A nanobody against a Rhodococcus MarR family regulator

The target is a MarR family winged helix-turn-helix transcriptional regulator from Rhodococcus, or possibly one domain of it. Its site is mostly the face of a helix near the C-terminus.

The target sequence is: MQLLDIHHRLGLEHRTLTRTIDSALRRHGLTHAKFEILDALVSATTAMAIVPLATKLQRHWTTTSSTVERLEAQGLVTRNKNPDNRRQSLVETTARGRAVYSAAQQSLLTLIESP

The binder is a nanobody of 118 residues, starting as: QVQLVQSGGGLVQAGGSLRLSCAASVRLSSILLMGWYRQAPGKQRELVADILNNGNTTYADSGKGRFTISRDNAKNTVYLQMNRLKPEDTAVYYCHAVYNRGGIDEAWGQGTQVTVSS

Predicted structure:
Amino acid sequence: MQLLDIHHRLGLEHRTLTRTIDSALRRHGLTHAKFEILDALVSATTAMAIVPLATKLQRHWTTTSSTVERLEAQGLVTRNKNPDNRRQSLVETTARGRAVYSAAQQSLLTLIESP
Amino acid sequence: QVQLVQSGGGLVQAGGSLRLSCAASVRLSSILLMGWYRQAPGKQRELVADILNNGNTTYADSGKGRFTISRDNAKNTVYLQMNRLKPEDTAVYYCHAVYNRGGIDEAWGQGTQVTVSS
Repeated sequence: MQLLDIHHRLGLEHRTLTRTIDSALRRHGLTHAKFEILDALVSATTAMAIVPLATKLQRHWTTTSSTVERLEAQGLVTRNKNPDNRRQSLVETTARGRAVYSAAQQSLLTLIESP
Repeated sequence: QVQLVQSGGGLVQAGGSLRLSCAASVRLSSILLMGWYRQAPGKQRELVADILNNGNTTYADSGKGRFTISRDNAKNTVYLQMNRLKPEDTAVYYCHAVYNRGGIDEAWGQGTQVTVSS
């Protein structure tokens, strides 16, 4: 009884938080998936290939690849061949991608500060 | 419009150090990112380093380990510390900022020459 009740409450809180985050990100042309990729790339010290990026985010590589394509179309990331492994493409943020990420992160922080 | 005023630069021997400064006309907290680009004769302008509002930094491979970007919010200024300079670092260095003022916009500094003699 108590455990099922806790599980239900966590589900409602999670859905409410997700909706709020998605609303804030939409103002910057981002989805939650796009923001997660930008966050991982900004936090990384080097460019990342698709499979390591997908693994870090606990998502399937095809989903990650599709999201990276959309980010690239927005001019927020680039993909280039790894000079040390030509079978592999490396993903990096652009200056615009880092700026959009910074704006989105500020919006999310404002939500935390204004309960 | 955001104005960026650069200082620093000049002639230095290989192995030497320089610090570039870029002062913004607005508070740094209102700027999404600031950074440095450089352009050598006959080459395209390339990123050197940038720093986000949250403090996260990005460095191009060419200066990684030798260059450090930092900021001083009290002075509205971003710095590029360049150590162990090489002749290949010779270029015009441009300060860059991206900010939101009714949409995403950008500003550039006037440029400063850095010349590294062998």

Numbering runs sequentially along each chain rather than following an antibody scheme. All structures and binding changes here come from computation, with nothing measured in the lab.

At the start, the binder's CDR1 lies along the target helix, with Leu32 against Ser102 and Ala103 and Leu33 against Ala99, which Val98 of CDR3 also touches. CDR2 reaches the target's Val42, Arg98, Tyr101 and Gln105, and its Asp50 forms a salt bridge with Arg98. Each variant is made from, and compared with, the best design so far, which I call the working design.

If the binder takes on Thr58 to Tyr in CDR2, its engagement with the target will likely be enhanced. The threonine touches only the target's Arg98. Tyrosine keeps that contact and reaches Glu92 on a nearby strand, lying against it and forming a hydrogen bond. A ring beside the arginine and a hydroxyl for the carboxylate seem well suited here. This becomes the working design.

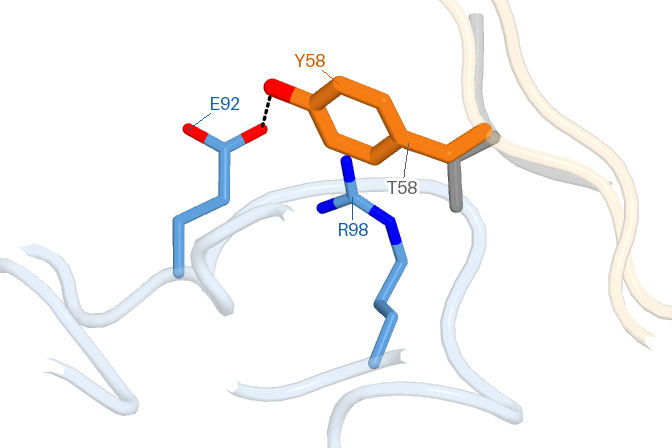
Thr58 to Tyr beside the target's Glu92 and Arg98, with the old side chain gray, the new one orange and target residues blue. The close-ups each come from a single predicted structure, whose polar contacts are dashed; the text follows the consensus of the predictions, so the two can differ.

Tyr58 to Asn, together with Ile104 to Met in CDR3, severely compromises predicted affinity. The model cannot place this variant reliably. Asparagine is probably too short to replace tyrosine against the target's Glu92 and Arg98, while Ile104 has no steady contact to lose, but the two effects cannot be separated. Both substitutions are dropped.

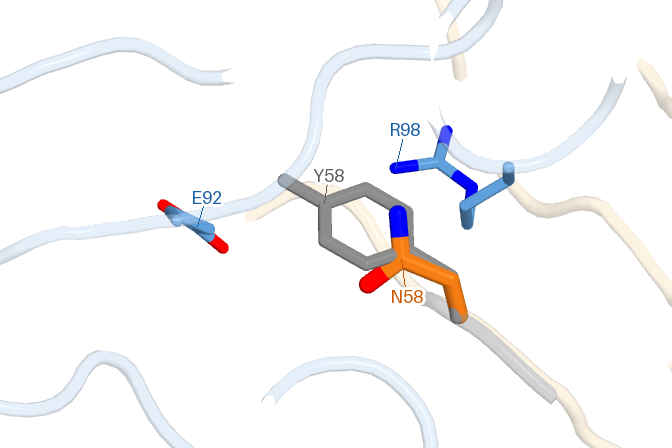
Tyr58 to Asn, laid onto the earlier design's pose, with the target's Glu92 and Arg98.

In the Leu52 to Gln variant, the modelled interaction is greatly weakened. This CDR2 leucine nestles among the target's Val42, Arg98 and Tyr101, and with glutamine no dependable pose emerges. In this background, a polar amide may not make up for the lost hydrophobic contact. The working design is unchanged.

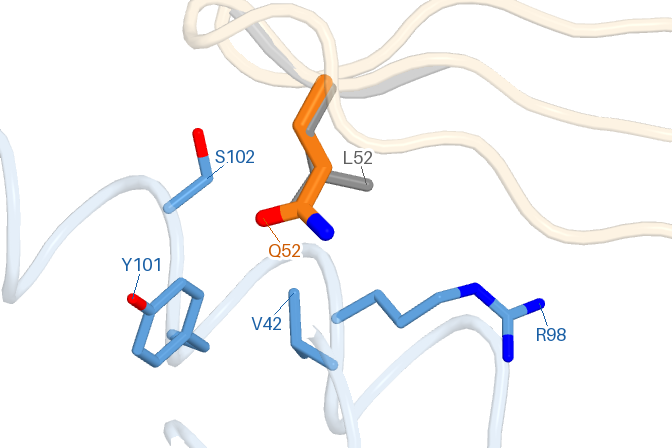
Leu52 to Gln with the target's Val42, Arg98, Tyr101 and Ser102.

For Asn54 to Tyr with Asn56 to Met, both in CDR2, the bottom line is much poorer predicted binding. Asn54 hydrogen-bonds to the target's Gln105, and Asn56 rests against Val42. With the larger replacements the binder finds no convincing position. Crowding is plausible, though either could be responsible, and neither is kept.

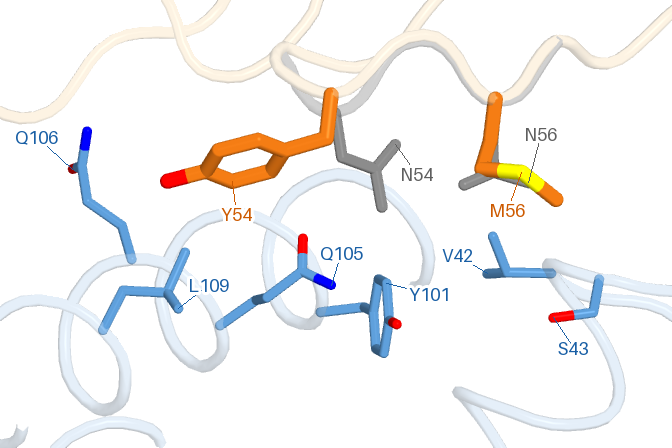
Asn54 to Tyr and Asn56 to Met near the target's Val42, Tyr101, Gln105 and Leu109.

With Asn100 to Tyr in the binder's CDR3, engagement will likely be badly impaired. The asparagine makes no consistent contact with the target, yet the variant cannot be docked with confidence. The contacts do not explain this, although an effect on loop shape is possible. Asn100 stays.

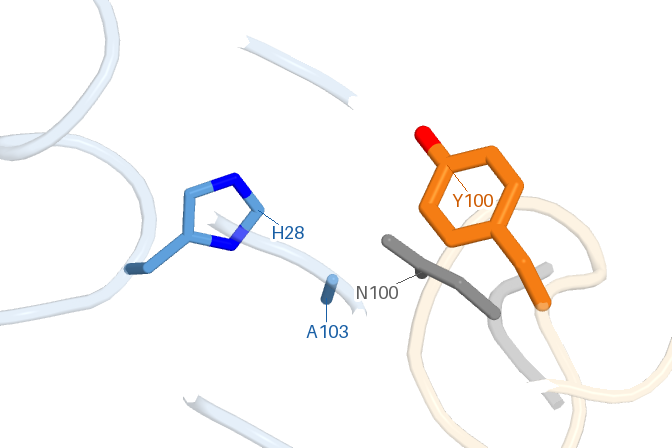
Asn100 to Tyr with the target's His28 and Ala103.

Combining Leu52 to Gln with Asn54 to Leu boosts predicted affinity. Gln52 gives up the leucine's contacts with the target's Val42 and Tyr101, keeps Arg98 and adds Ser102. Leu54 loses the hydrogen bond to Gln105 but still lies against it, and extends to Leu109, a natural hydrophobic partner. The binder's Leu33 also picks up Ala95.

Since Gln52 alone fares so badly, Leu54 makes the difference in that background, perhaps by supplying a new hydrophobic anchor. Leu54 is not tested alone, so we cannot say whether Gln52 helps or is merely tolerated. Both enter the working design.

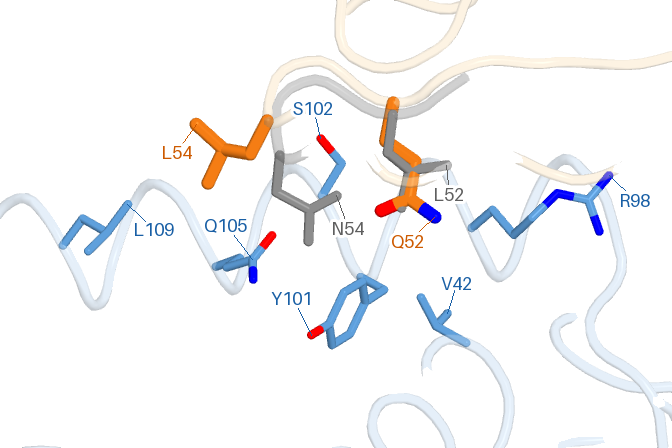
Leu52 to Gln and Asn54 to Leu with the target's Val42, Arg98, Tyr101, Ser102, Gln105 and Leu109.

In the Gln52 to Glu variant, the computed interaction is far weaker, and no trustworthy pose remains. Glutamine sits against the target's Arg98 and Ser102, so an acid might seem attractive. But the binder's Asp50 already pairs with that arginine, and a second, partly buried charge may cost more than it returns. Gln52 is retained.

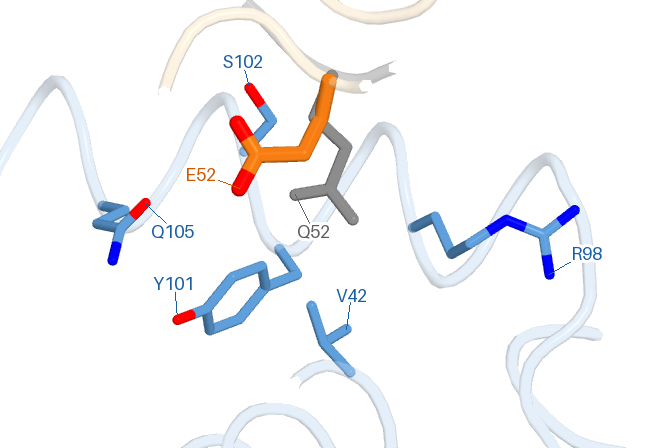
Gln52 to Glu with the target's Val42, Arg98, Tyr101, Ser102 and Gln105.

Gln52 to Phe with Tyr58 to Arg comes down to much poorer expected binding. Both original residues touch the target's Arg98, and the variant has no well-defined placement. Phenylalanine may be too bulky beside Ser102, while the new arginine, though it could pair with Glu92, would bring positive charge near Arg98. The blame cannot be divided, and both are discarded.

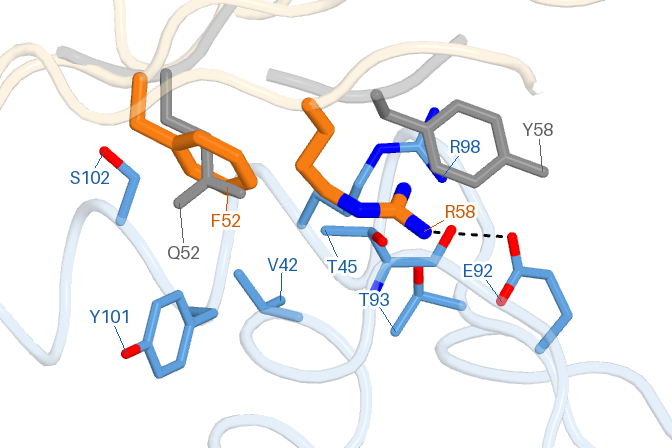
Gln52 to Phe and Tyr58 to Arg near the target's Val42, Glu92, Arg98, Tyr101 and Ser102.

If the binder takes on Asn56 to Asp, its engagement will likely be severely impaired. The asparagine lies against the target's Val42, and with aspartate the model settles on no reliable complex. The shapes are nearly identical, which suggests that a negative charge is unwelcome beside this hydrophobic side chain. Asn56 stays.

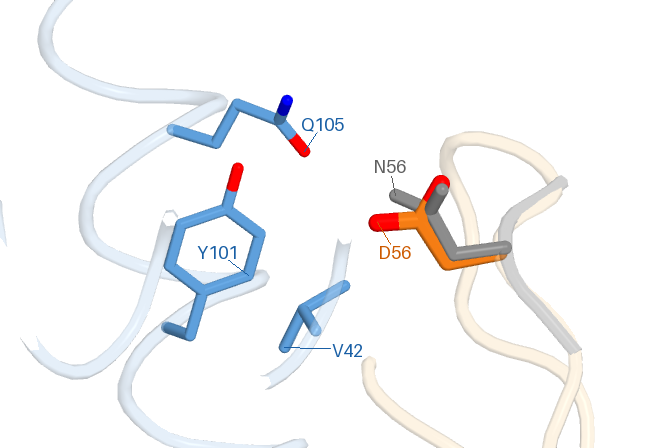
Asn56 to Asp, laid onto the earlier design's pose, with the target's Val42, Tyr101 and Gln105.

The Tyr58 to Gln substitution sharply lowers predicted affinity and leaves the pose uncertain. Glutamine could in principle hydrogen-bond to the target's Glu92, but it lacks the broad, rigid ring that lies against Glu92 and Arg98. I infer that hydrogen-bonding ability alone is not enough here. Tyr58 is kept.

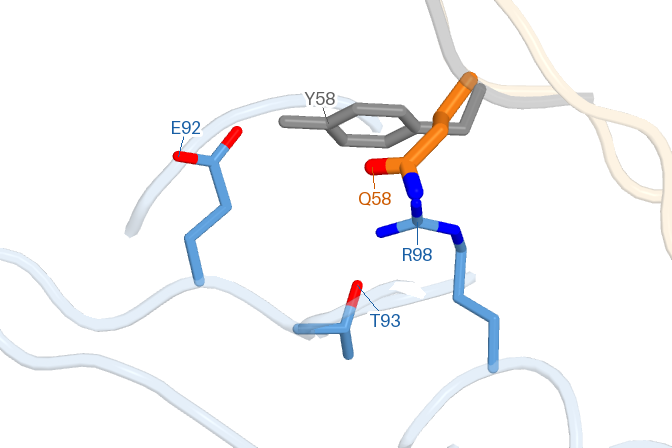
Tyr58 to Gln, laid onto the earlier design's pose, with the target's Glu92, Thr93 and Arg98.

In the Ile104 to Tyr variant, the modelled interaction is strengthened. This CDR3 isoleucine only grazes the target's Val100, whereas tyrosine spreads across Arg96, Ala99 and Val100. The ring probably covers nonpolar helix surface, including the stem of the arginine, that the shorter side chain leaves exposed. Tyr104 joins the working design.

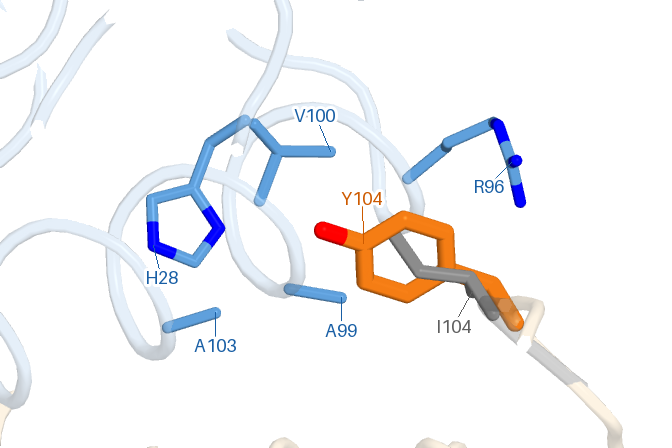
Ile104 to Tyr with the target's His28, Arg96, Ala99, Val100 and Ala103.

For Tyr104 to Val, the upshot is poorer predicted binding. Valine makes no lasting contact with the target, so the coverage of Arg96, Ala99 and Val100 goes, as does a backbone hydrogen bond from the binder's Asn53 to the target's Ser102. Hydrophobicity without reach seems insufficient, and the tyrosine stays.

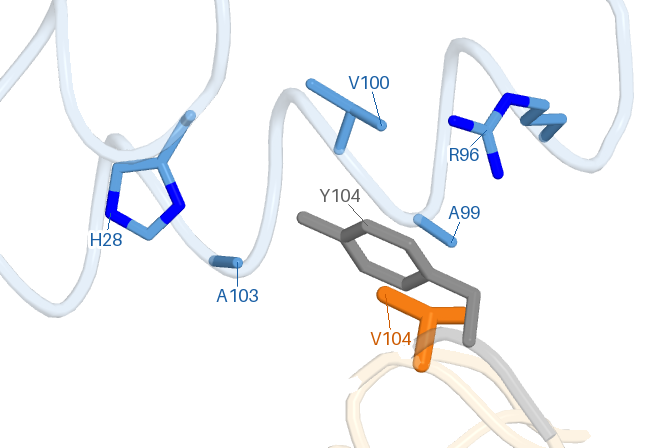
Tyr104 to Val with the target's His28, Arg96, Ala99, Val100 and Ala103.

With Leu32 to Phe in CDR1, engagement will likely be preserved at about the same level. Phenylalanine keeps the backbone hydrogen bond to the target's Ser102 and the contact with Ala103, but loses Ala99. Elsewhere, the backbone of the binder's Ser29 bonds to Gln106, and Tyr104 bonds to His28 and touches Ala103. These extra contacts bring no clear gain, so the working design keeps Leu32.

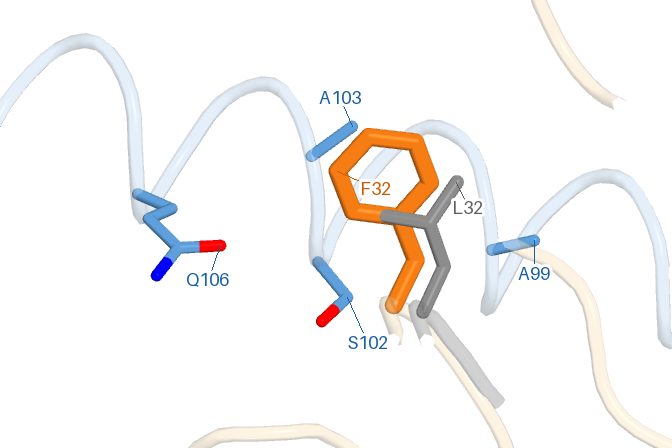
Leu32 to Phe with the target's Ala99, Ser102, Ala103 and Gln106.

The Asp50 to Gln substitution in CDR2 heavily compromises computed affinity, and the binder can no longer be placed with assurance. A neutral amide cannot reproduce the salt bridge to the target's Arg98. That loss is the likeliest cause, though the added length may matter too. Asp50 remains.

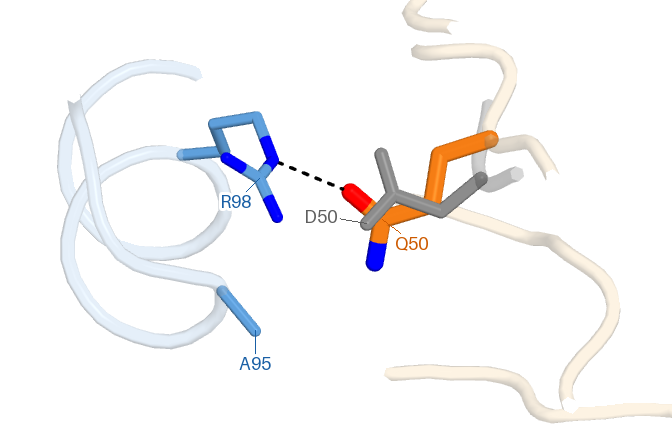
Asp50 to Gln with the target's Ala95 and Arg98.

In the Tyr104 to Arg variant, the predicted interaction is greatly weakened, with no credible pose. Arginine has the reach, but it would put a flexible, positive side chain beside the target's Arg96 and over the nonpolar Ala99 and Val100. Repulsion and the missing ring probably both count. It is not adopted.

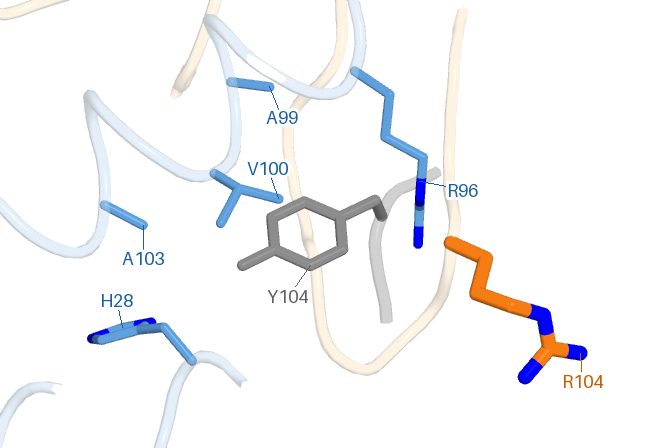
Tyr104 to Arg, laid onto the earlier design's pose, with the target's His28, Arg96, Ala99, Val100 and Ala103.

The verdict on Leu33 to Pro in CDR1, together with Leu54 to Tyr, is much poorer modelled binding. Leu33 sits against the target's Ala95, Arg98 and Ala99, and Leu54 against Gln105 and Leu109. The variant yields no dependable arrangement. Proline could distort the backbone and tyrosine could crowd the helix, but neither is isolated. Both leucines stay.

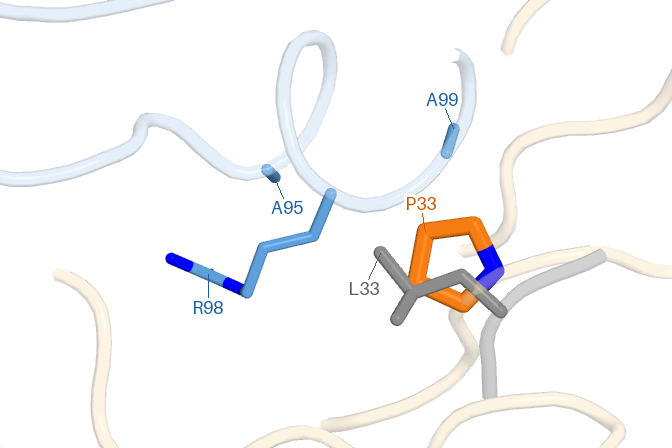
Leu33 to Pro with the target's Ala95, Arg98 and Ala99.

If the binder takes on Leu33 to Ala, its engagement will likely be greatly impaired. Again the model offers no firm placement. The target's Ala95 and Ala99 are small, so the binder presumably has to supply the bulk that fills the space beside them and Arg98, which a methyl group cannot do. Leu33 is retained.

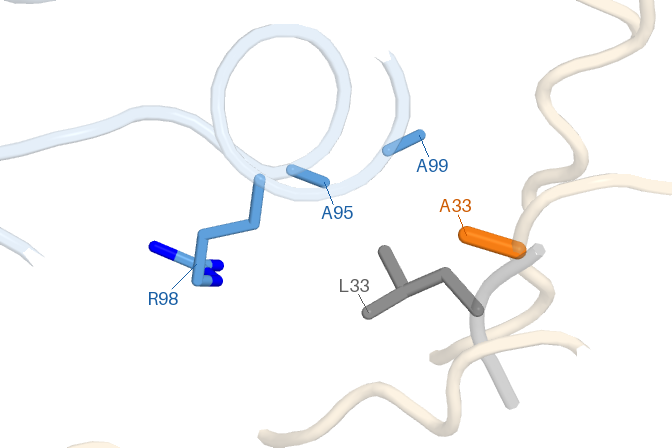
Leu33 to Ala with the target's Ala95, Arg98 and Ala99.

Pairing Asp50 to Glu with Gln52 to His strongly compromises predicted affinity. Glu50 still forms the salt bridge with the target's Arg98, and His52 still touches Arg98 and Ser102. Around them, however, the binder's Leu32 and Asn53 lose their backbone hydrogen bonds to Ser102, and Leu33 loses Ala95. In exchange, Asn53 bonds to Ser102 in another way, Val98 reaches Ala95, and Tyr104 bonds to His28. The larger side chains may shift the binder on the helix, though the contacts only partly explain so large a drop. Neither is kept.

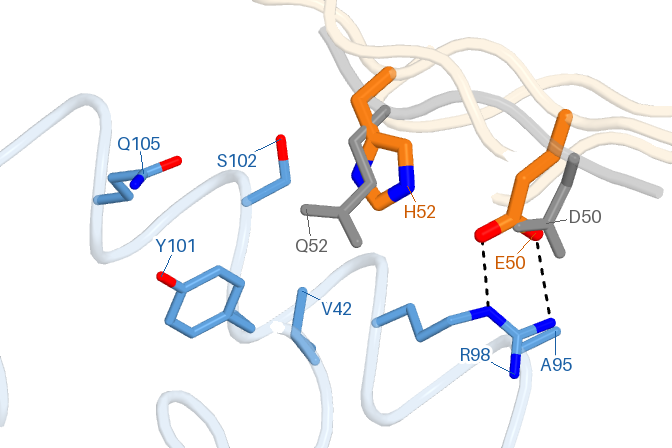
Asp50 to Glu and Gln52 to His with the target's Val42, Ala95, Arg98, Tyr101, Ser102 and Gln105.

In the Leu54 to Lys variant, the expected interaction is far weaker and the pose becomes unreliable. Lysine replaces a branched hydrophobe with a flexible, charged chain, probably a poor match for the target's Gln105 and Leu109. Leu54 stays.

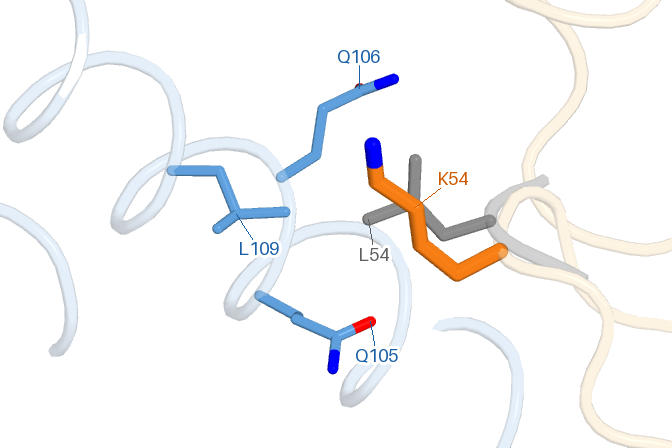
Leu54 to Lys with the target's Gln105, Gln106 and Leu109.

The best design overall carries Leu52 to Gln, Asn54 to Leu, Thr58 to Tyr and Ile104 to Tyr. It is predicted to bind far better than the start, although its interface is modelled with only moderate confidence.

Its sequence is: QVQLVQSGGGLVQAGGSLRLSCAASVRLSSILLMGWYRQAPGKQRELVADIQNLGNTYYADSGKGRFTISRDNAKNTVYLQMNRLKPEDTAVYYCHAVYNRGGYDEAWGQGTQVTVSS

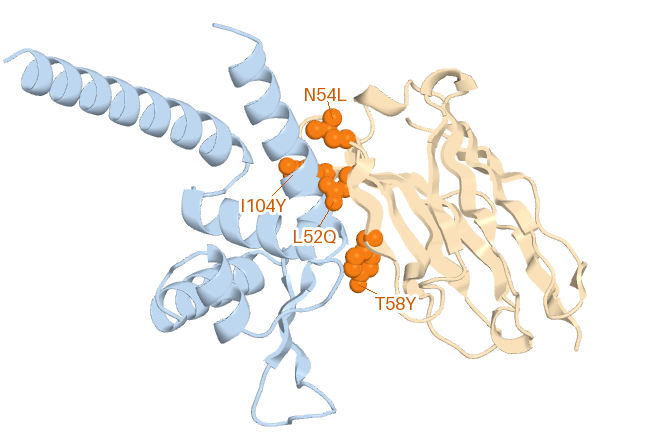
The whole final complex, with the target pale blue, the binder pale orange and the side chains that differ from the start as orange spheres.

For this target, the predictions favor a binder that surrounds Arg98 and covers the helix from Ala95 to Leu109. Around that arginine they favor a short acid at binder position 50 for the salt bridge, a tyrosine at 58 that also reaches the target's Glu92, and a leucine at 33 to fill the space by Ala95 and Ala99. Further coverage comes from a leucine at 54 against the target's Leu109 and a tyrosine at 104 over Arg96, Ala99 and Val100.

Binder position 52 depends on context, with glutamine favored only in the company of Leu54. Position 32 accepts leucine or phenylalanine, and the backbone hydrogen bonds from positions 32 and 53 to the target's Ser102 look worth preserving. So does a neutral Asn56, which in the final model touches the target's Val42 and bonds to Gln105. The framework's Lys64 also bonds to the backbone of the target's Thr45, but its importance is untested.

The predictions argue against acids at binder positions 52 and 56, positive charges at 54 and 104, neutralizing Asp50, shrinking the side chains at 33, 58 or 104, and putting tyrosine at 100. On this surface they mostly reward uncharged side chains with enough reach to cover the target, arranged around the Arg98 salt bridge.